# Editing a nanobody against a Snodgrassella RHS repeat protein

The surface this nanobody covered was a stretch of strands and connecting loops, where tyrosines and leucines lay among charged side chains. It belonged to an RHS repeat domain-containing protein from an unclassified Snodgrassella.

Target sequence: NLTSITNAIGNSSKYQYNAAGQLIGATLPDGRQEYYNVNAAGQLQSYTDPAGHTTRYRRDQRGLVHTRIDAAGRQLGFSYDAYGRLT

Starting nanobody: QVQLVESGGGLVQAGGTLKLSCAASGSISSSRIMAWYRQAPGKQRELVASISSYGYTDYADSVKGRFTISKDNAENTLYLRMNSLKPEDTAVYYCKAIYLDPLGLPYYWGQGTQVTVSS

All structures, and all effects of edits on binding, were computed rather than measured. Numbering runs sequentially along each chain, without an antibody scheme.

At the start, CDR1 Arg32 formed a salt bridge with target Glu34, and its neighbour Ile33 lay against target Tyr15 and Leu23. CDR2 also met Tyr15 and Glu34, while CDR3 brought leucines and prolines to a largely hydrophobic region. Each step edited the incumbent, the best design so far.

## Step 1: Y54D, G55S, P102A

Together, Y54D, G55S and P102A were predicted to be harmful. Binder Tyr54 had touched target Leu28 and hydrogen-bonded to Glu34, while binder Pro102 had rested on target Leu44 and Tyr57. Shrinking both may have cost packing, but the variant could not be placed reliably.

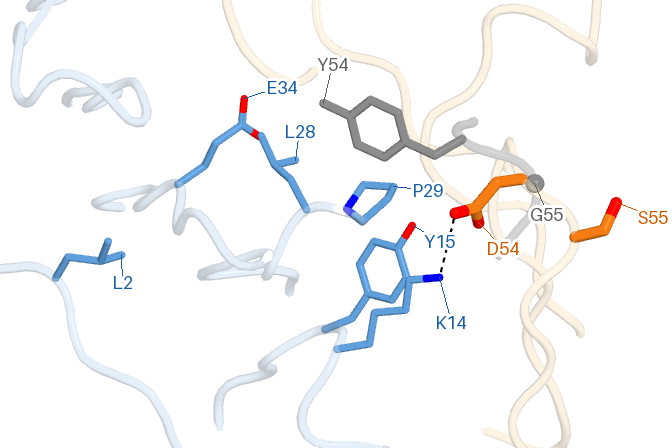
Y54D and G55S near target Leu28 and Glu34, with old side chains gray, new ones orange and target residues blue. In every panel, a dashed line is a polar contact in that particular model; only those that persist from model to model count as bonds in the text.

## Step 2: K96L, P106L, Y107I

Predicted affinity was lower with K96L, P106L and Y107I. Of these binder residues, only Pro106 had made substantial contact, against target Gly42 and Gln43. Losing its rigid ring may have loosened CDR3, though the new arrangement was uncertain.

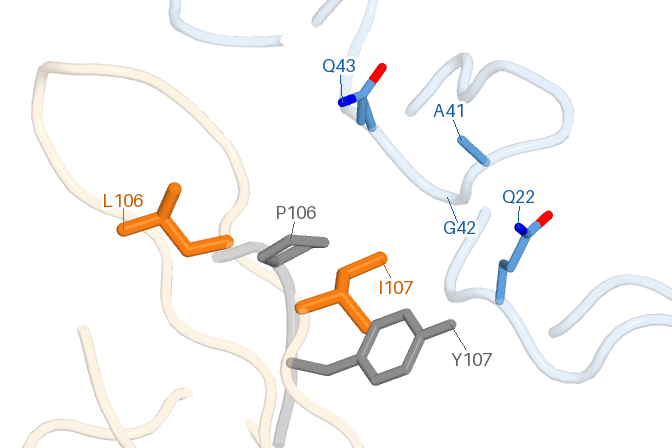
P106L and Y107I beside target Gln22, Gly42 and Gln43.

## Step 3: S50N, Y54N, Y56G

S50N, Y54N and Y56G gave a predicted loss. The binder gave up two aromatic rings that had covered target Leu28 and Pro29, and no convincing pose emerged. Asparagine and glycine probably offered too little surface in exchange.

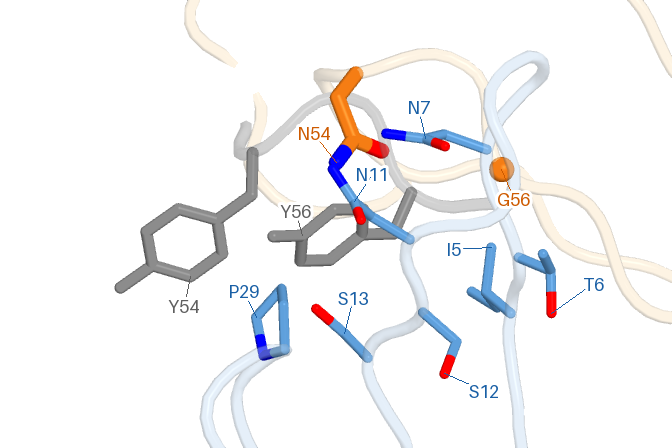
Y56G and Y54N with target Asn11, Ser12 and Pro29.

## Step 4: D58Q, P106Y, Y107W

The D58Q, P106Y and Y107W variant was a poorer predicted binder. Larger rings may have fitted badly near target Gly42, which binder Pro106 had contacted and Tyr107 had grazed. Without a dependable model, that remained a guess.

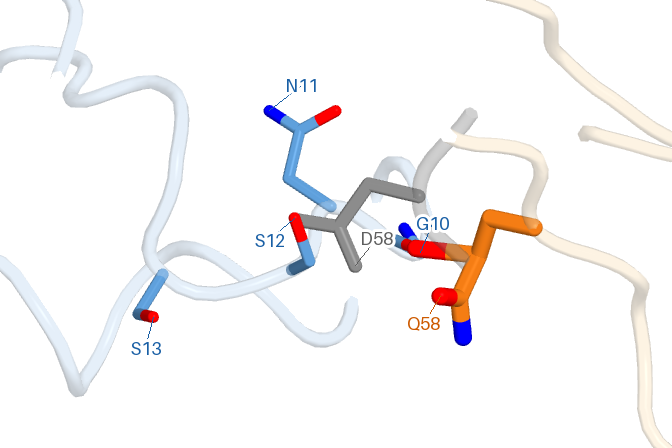
D58Q near target Asn11, Ser12 and Ser13.

## Step 5: G55D, Y56S, L103W

G55D, Y56S and L103W were predicted to be neutral overall. In a shifted pose, binder Trp103 kept leucine's contacts with target Val65 and Phe78, adding packing and a hydrogen bond to Tyr80. Binder position 56 traded target Pro29 for Lys14, and binder Leu100 reached target Leu23. The extra contacts brought no net benefit, so the starting design remained the incumbent.

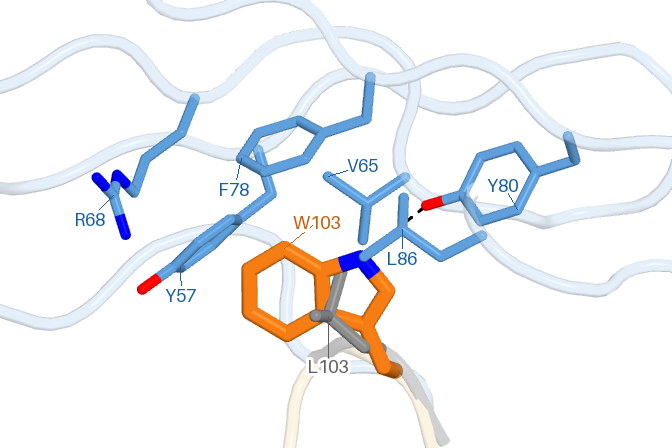
L103W among target Val65, Phe78 and Tyr80.

## Step 6: S52W, G55L

The pair S52W and G55L was predicted to be deleterious. Binder Ser52 had sat against target Tyr15 and hydrogen-bonded to it. Tryptophan was plausibly too large for that spot, and the binder's placement became doubtful.

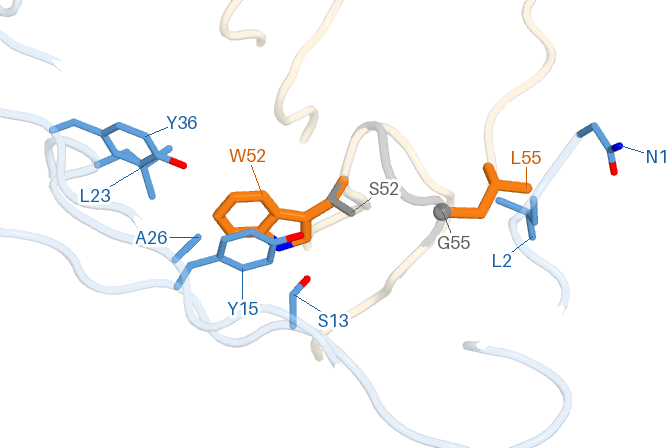
S52W and G55L overlaid on the earlier pose, near target Tyr15 and Leu23.

## Step 7: R32K, Y54S, P102E

A predicted loss followed R32K, Y54S and P102E. Both binder partners of target Glu34 changed, and a carboxylate replaced the proline against target Leu44 and Tyr57. Burying that charge could have been costly, but no trustworthy pose was available to check.

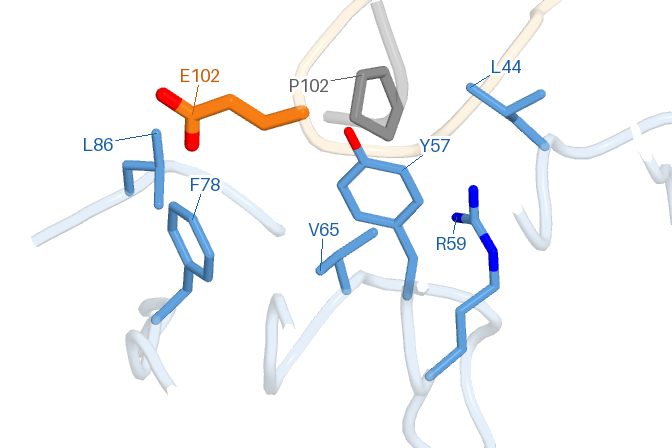
P102E superimposed on the earlier pose, beside target Leu44, Tyr57 and Arg59.

## Step 8: R32K, Y54S, L100R

Combining R32K, Y54S and L100R lowered predicted affinity. Binder Leu100 had leaned on target Tyr36, where a charged arginine may have been less suitable. The complex was poorly defined, and the two edits shared with step 7 could equally have been responsible.

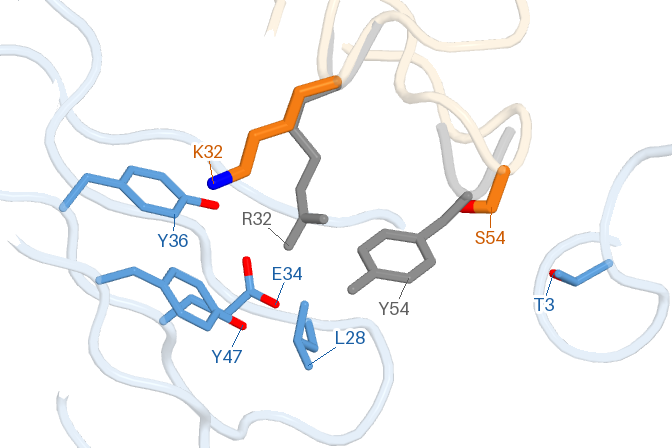
Y54S and R32K laid onto the earlier pose, near target Leu28 and Glu34.

## Step 9: I33T, S50T

I33T with S50T was predicted to be harmful. Binder Ile33 had covered target Tyr15 and Leu23, whereas binder Ser50 had no consistent partner. The smaller, more polar threonine at 33 probably weakened that packing, although the new contacts were unresolved.

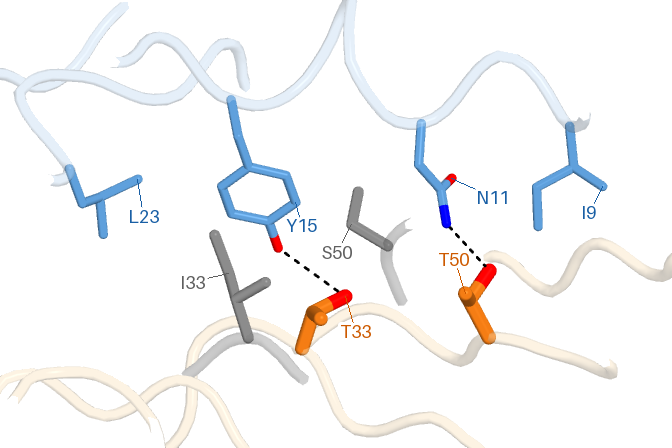
I33T and S50T with target Tyr15 and Leu23.

## Step 10: L100F, P102L, P106A

L100F, P102L and P106A produced a predicted gain and were carried forward. Binder Phe100 retained target Tyr36 and added Leu44 and Tyr47, consistent with a broad ring suiting this aromatic patch. Binder Leu102 met target Arg68, giving up proline's packing and its backbone hydrogen bond to target Arg59. Binder Ala106 made no lasting contact.

As the pose shifted, binder Leu105 settled against target Leu23 and Tyr36, and binder Tyr107 hydrogen-bonded to the Leu23 backbone. Removing two prolines may have let CDR3 reseat itself, recruiting residues that had not been edited.

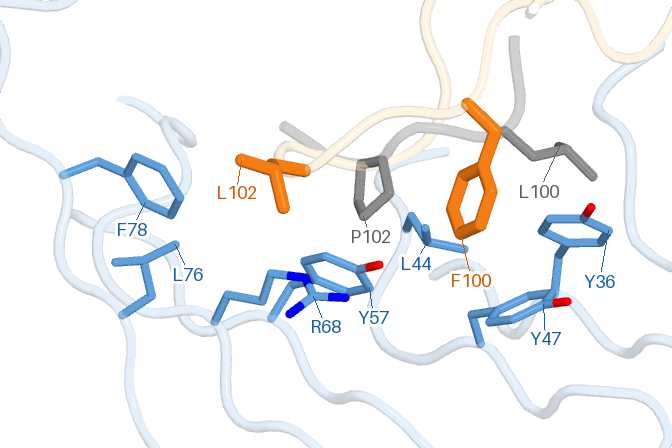
P102L and L100F near target Tyr36, Tyr47 and Arg68, with the old binder overlaid on the new pose.

## Step 11: R32N, L102D, Y107S

Predicted affinity fell sharply with R32N, L102D and Y107S. Binder Asn32 could not preserve the salt bridge to target Glu34, and binder Ser107 lacked the ring that had met target Gln22. Aspartate near target Arg68 might have seemed complementary, yet no credible complex resulted.

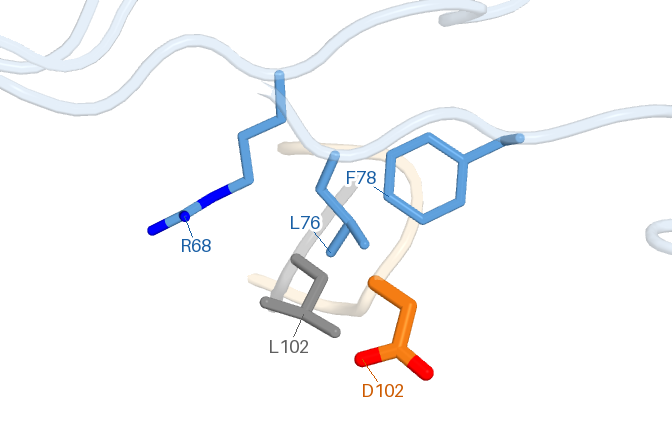
L102D placed on the earlier pose, beside target Arg68, Leu76 and Phe78.

## Step 12: L102F, G104R, Y107L

L102F, G104R and Y107L made a much poorer predicted binder, with no settled orientation. Binder Gly104 had just brushed target Leu44 and Tyr57, so arginine may have crowded them. Leucine at binder position 107 may also have disrupted the hydrogen bond to target Leu23.

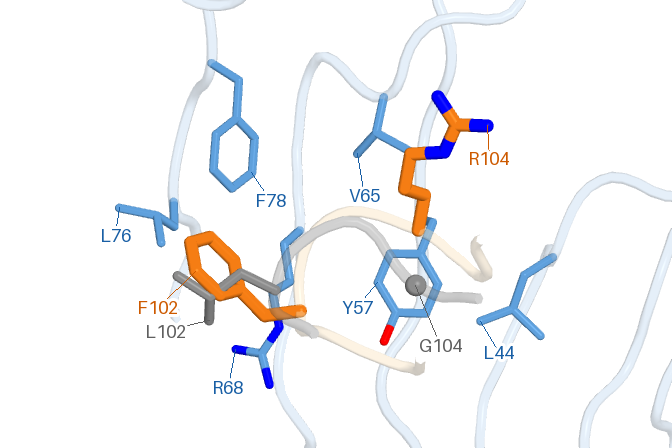
L102F and G104R overlaid on the earlier pose, near target Leu44, Tyr57 and Arg68.

## Step 13: S52D, Y54D, D58E

S52D, Y54D and D58E were predicted to be beneficial, giving a new incumbent. Binder Asp52 hydrogen-bonded to target Tyr15 and formed a salt bridge with Lys14. The longer binder Glu58 reached target Ile9, Ser13 and the Lys14 backbone, while binder Asp54 only skimmed that lysine.

The pose moved, taking binder Tyr56 away from target Thr27 and Leu28 and letting binder Lys96 bond to the target Gly21 backbone. The new polar contacts apparently outweighed those the tyrosines had made. Y54D had also appeared in step 1, a reminder that a group's outcome need not describe each member.

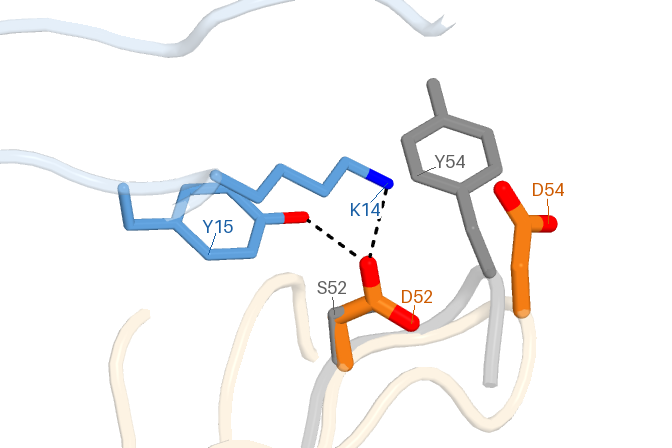
Y54D and S52D beside target Lys14 and Tyr15, with the old binder laid onto the new pose.

## Step 14: R32W, E58H

R32W and E58H brought a large predicted loss. Binder Arg32 had bonded to target Glu34 and Tyr36, and binder Glu58 to the target Lys14 backbone. Exchanging flexible, charged chains for rings probably disturbed both sites, though the resulting geometry was unclear.

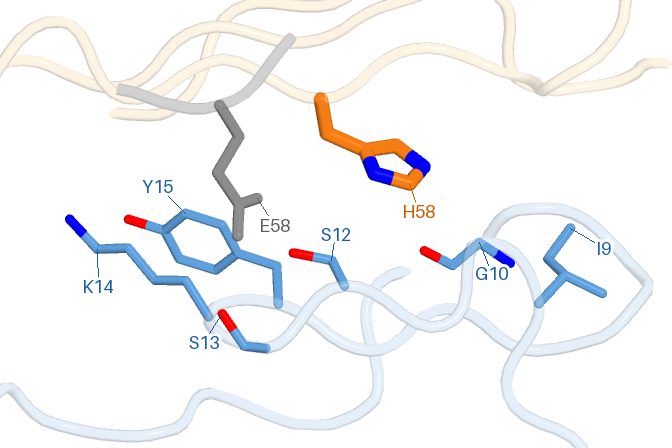
E58H near target Ile9, Ser13 and Lys14.

## Step 15: R32S, F100I, Y107W

R32S, F100I and Y107W were predicted to be strongly deleterious. The binder lost its positive charge at target Glu34 and its ring against target Tyr36 and Tyr47, and could not be positioned with confidence. Tryptophan may also have failed to reproduce tyrosine's bond to target Leu23.

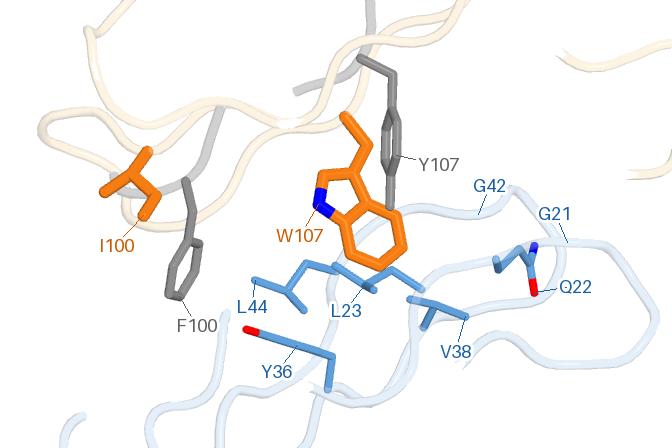
Y107W and F100I with target Gln22, Leu23 and Tyr36.

## Step 16: R32Y, Y56H, L105N

With R32Y, Y56H and L105N, predicted affinity was far lower. Binder Leu105 had nestled among target Leu23, Tyr36 and Leu44, probably a poor setting for a polar amide. The charge facing target Glu34 also disappeared, and the modelled pose was unreliable.

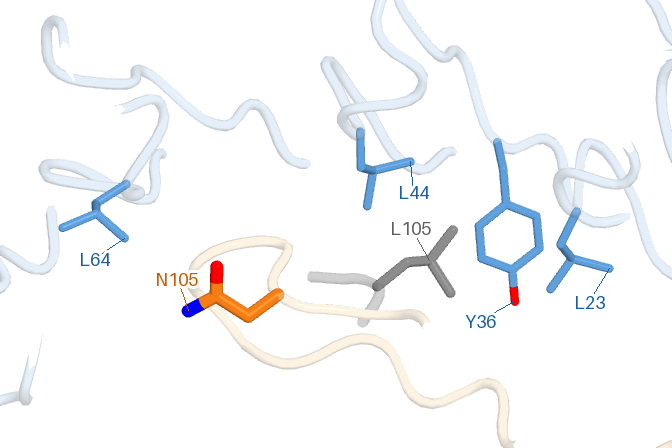
L105N superimposed on the earlier pose, among target Leu23, Tyr36 and Leu44.

## Step 17: R32K, Y56F

R32K and Y56F were predicted to be helpful, and both entered the incumbent. Binder Lys32 preserved the bonds to target Glu34 and Tyr36 while adding packing against Leu23. Binder Phe56 lay on target Ser12 and Pro29, whereas tyrosine had touched Lys14.

In the adjusted pose, binder Asp52 lost its salt bridge, and binder Glu58 left target Ser13 and switched its hydrogen bond to the Tyr15 backbone. Better packing may explain the gain, but neither edit was tested alone.

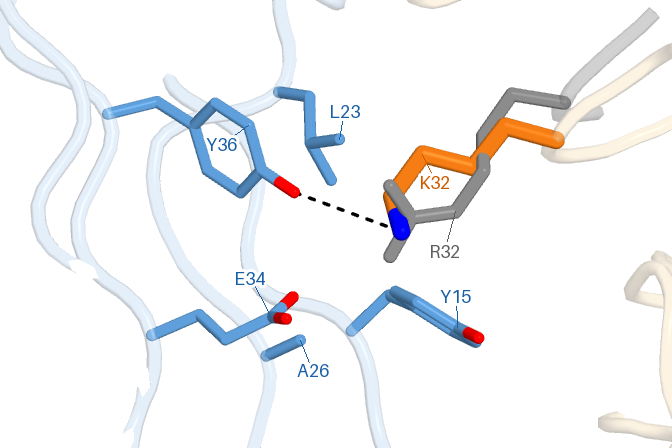
R32K beside target Leu23, Glu34 and Tyr36.

## Step 18: D52W, E58M, F100I

D52W, E58M and F100I were predicted to be very harmful. Both binder carboxylates that had hydrogen-bonded to target Tyr15 were removed, along with the ring against target Tyr36 and Tyr47. Weakening two regions at once may explain why no clear binding mode remained.

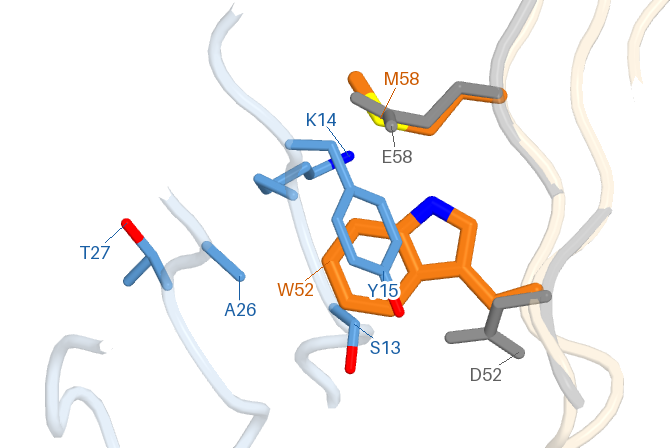
D52W and E58M laid onto the earlier pose, near target Lys14 and Tyr15.

## The resulting design

The best design came from step 17 and was a far better predicted binder than the start. It carried R32K, S52D, Y54D, Y56F, D58E, L100F, P102L and P106A, and its interface was modelled with confidence.

Final sequence: QVQLVESGGGLVQAGGTLKLSCAASGSISSSKIMAWYRQAPGKQRELVASIDSDGFTEYADSVKGRFTISKDNAENTLYLRMNSLKPEDTAVYYCKAIYFDLLGLAYYWGQGTQVTVSS

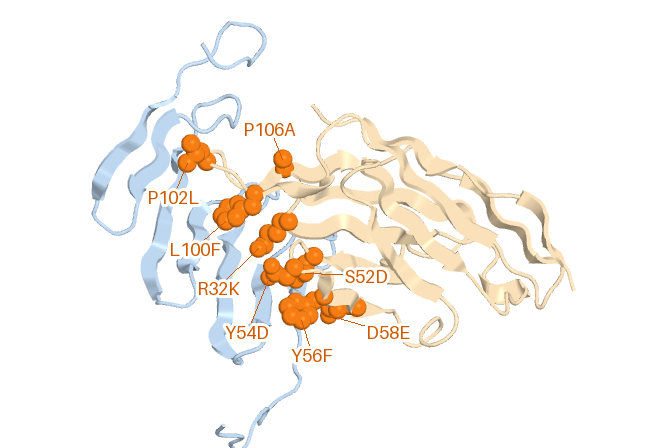
The final complex, with the target pale blue, the binder pale orange and side chains changed from the start as orange spheres.

## What this target wants from a binder

In CDR1, the predictions favored a positive side chain at 32, facing target Glu34 and Tyr36, and a hydrophobic one at 33, over target Tyr15 and Leu23. In CDR2, they favored acids at 52 and 58 that hydrogen-bonded to target Tyr15, with phenylalanine at 56 against target Pro29.

The preferred CDR3 was largely hydrophobic: Phe100 on target Tyr36 and Tyr47, Leu102 along target Arg68, leucine or tryptophan at 103 on target Val65 and Phe78, and Leu105 among target Leu23, Tyr36 and Leu44. Binder Lys96 and Tyr107 added hydrogen bonds to the target backbone.

The predictions disfavored combinations that removed the binder's charge at 32, put bulk at 52 or 104, made 33 or 105 polar, placed an acid at 102, or replaced Phe100 or Tyr107. Because every step combined edits, these preferences for individual positions remained inferences.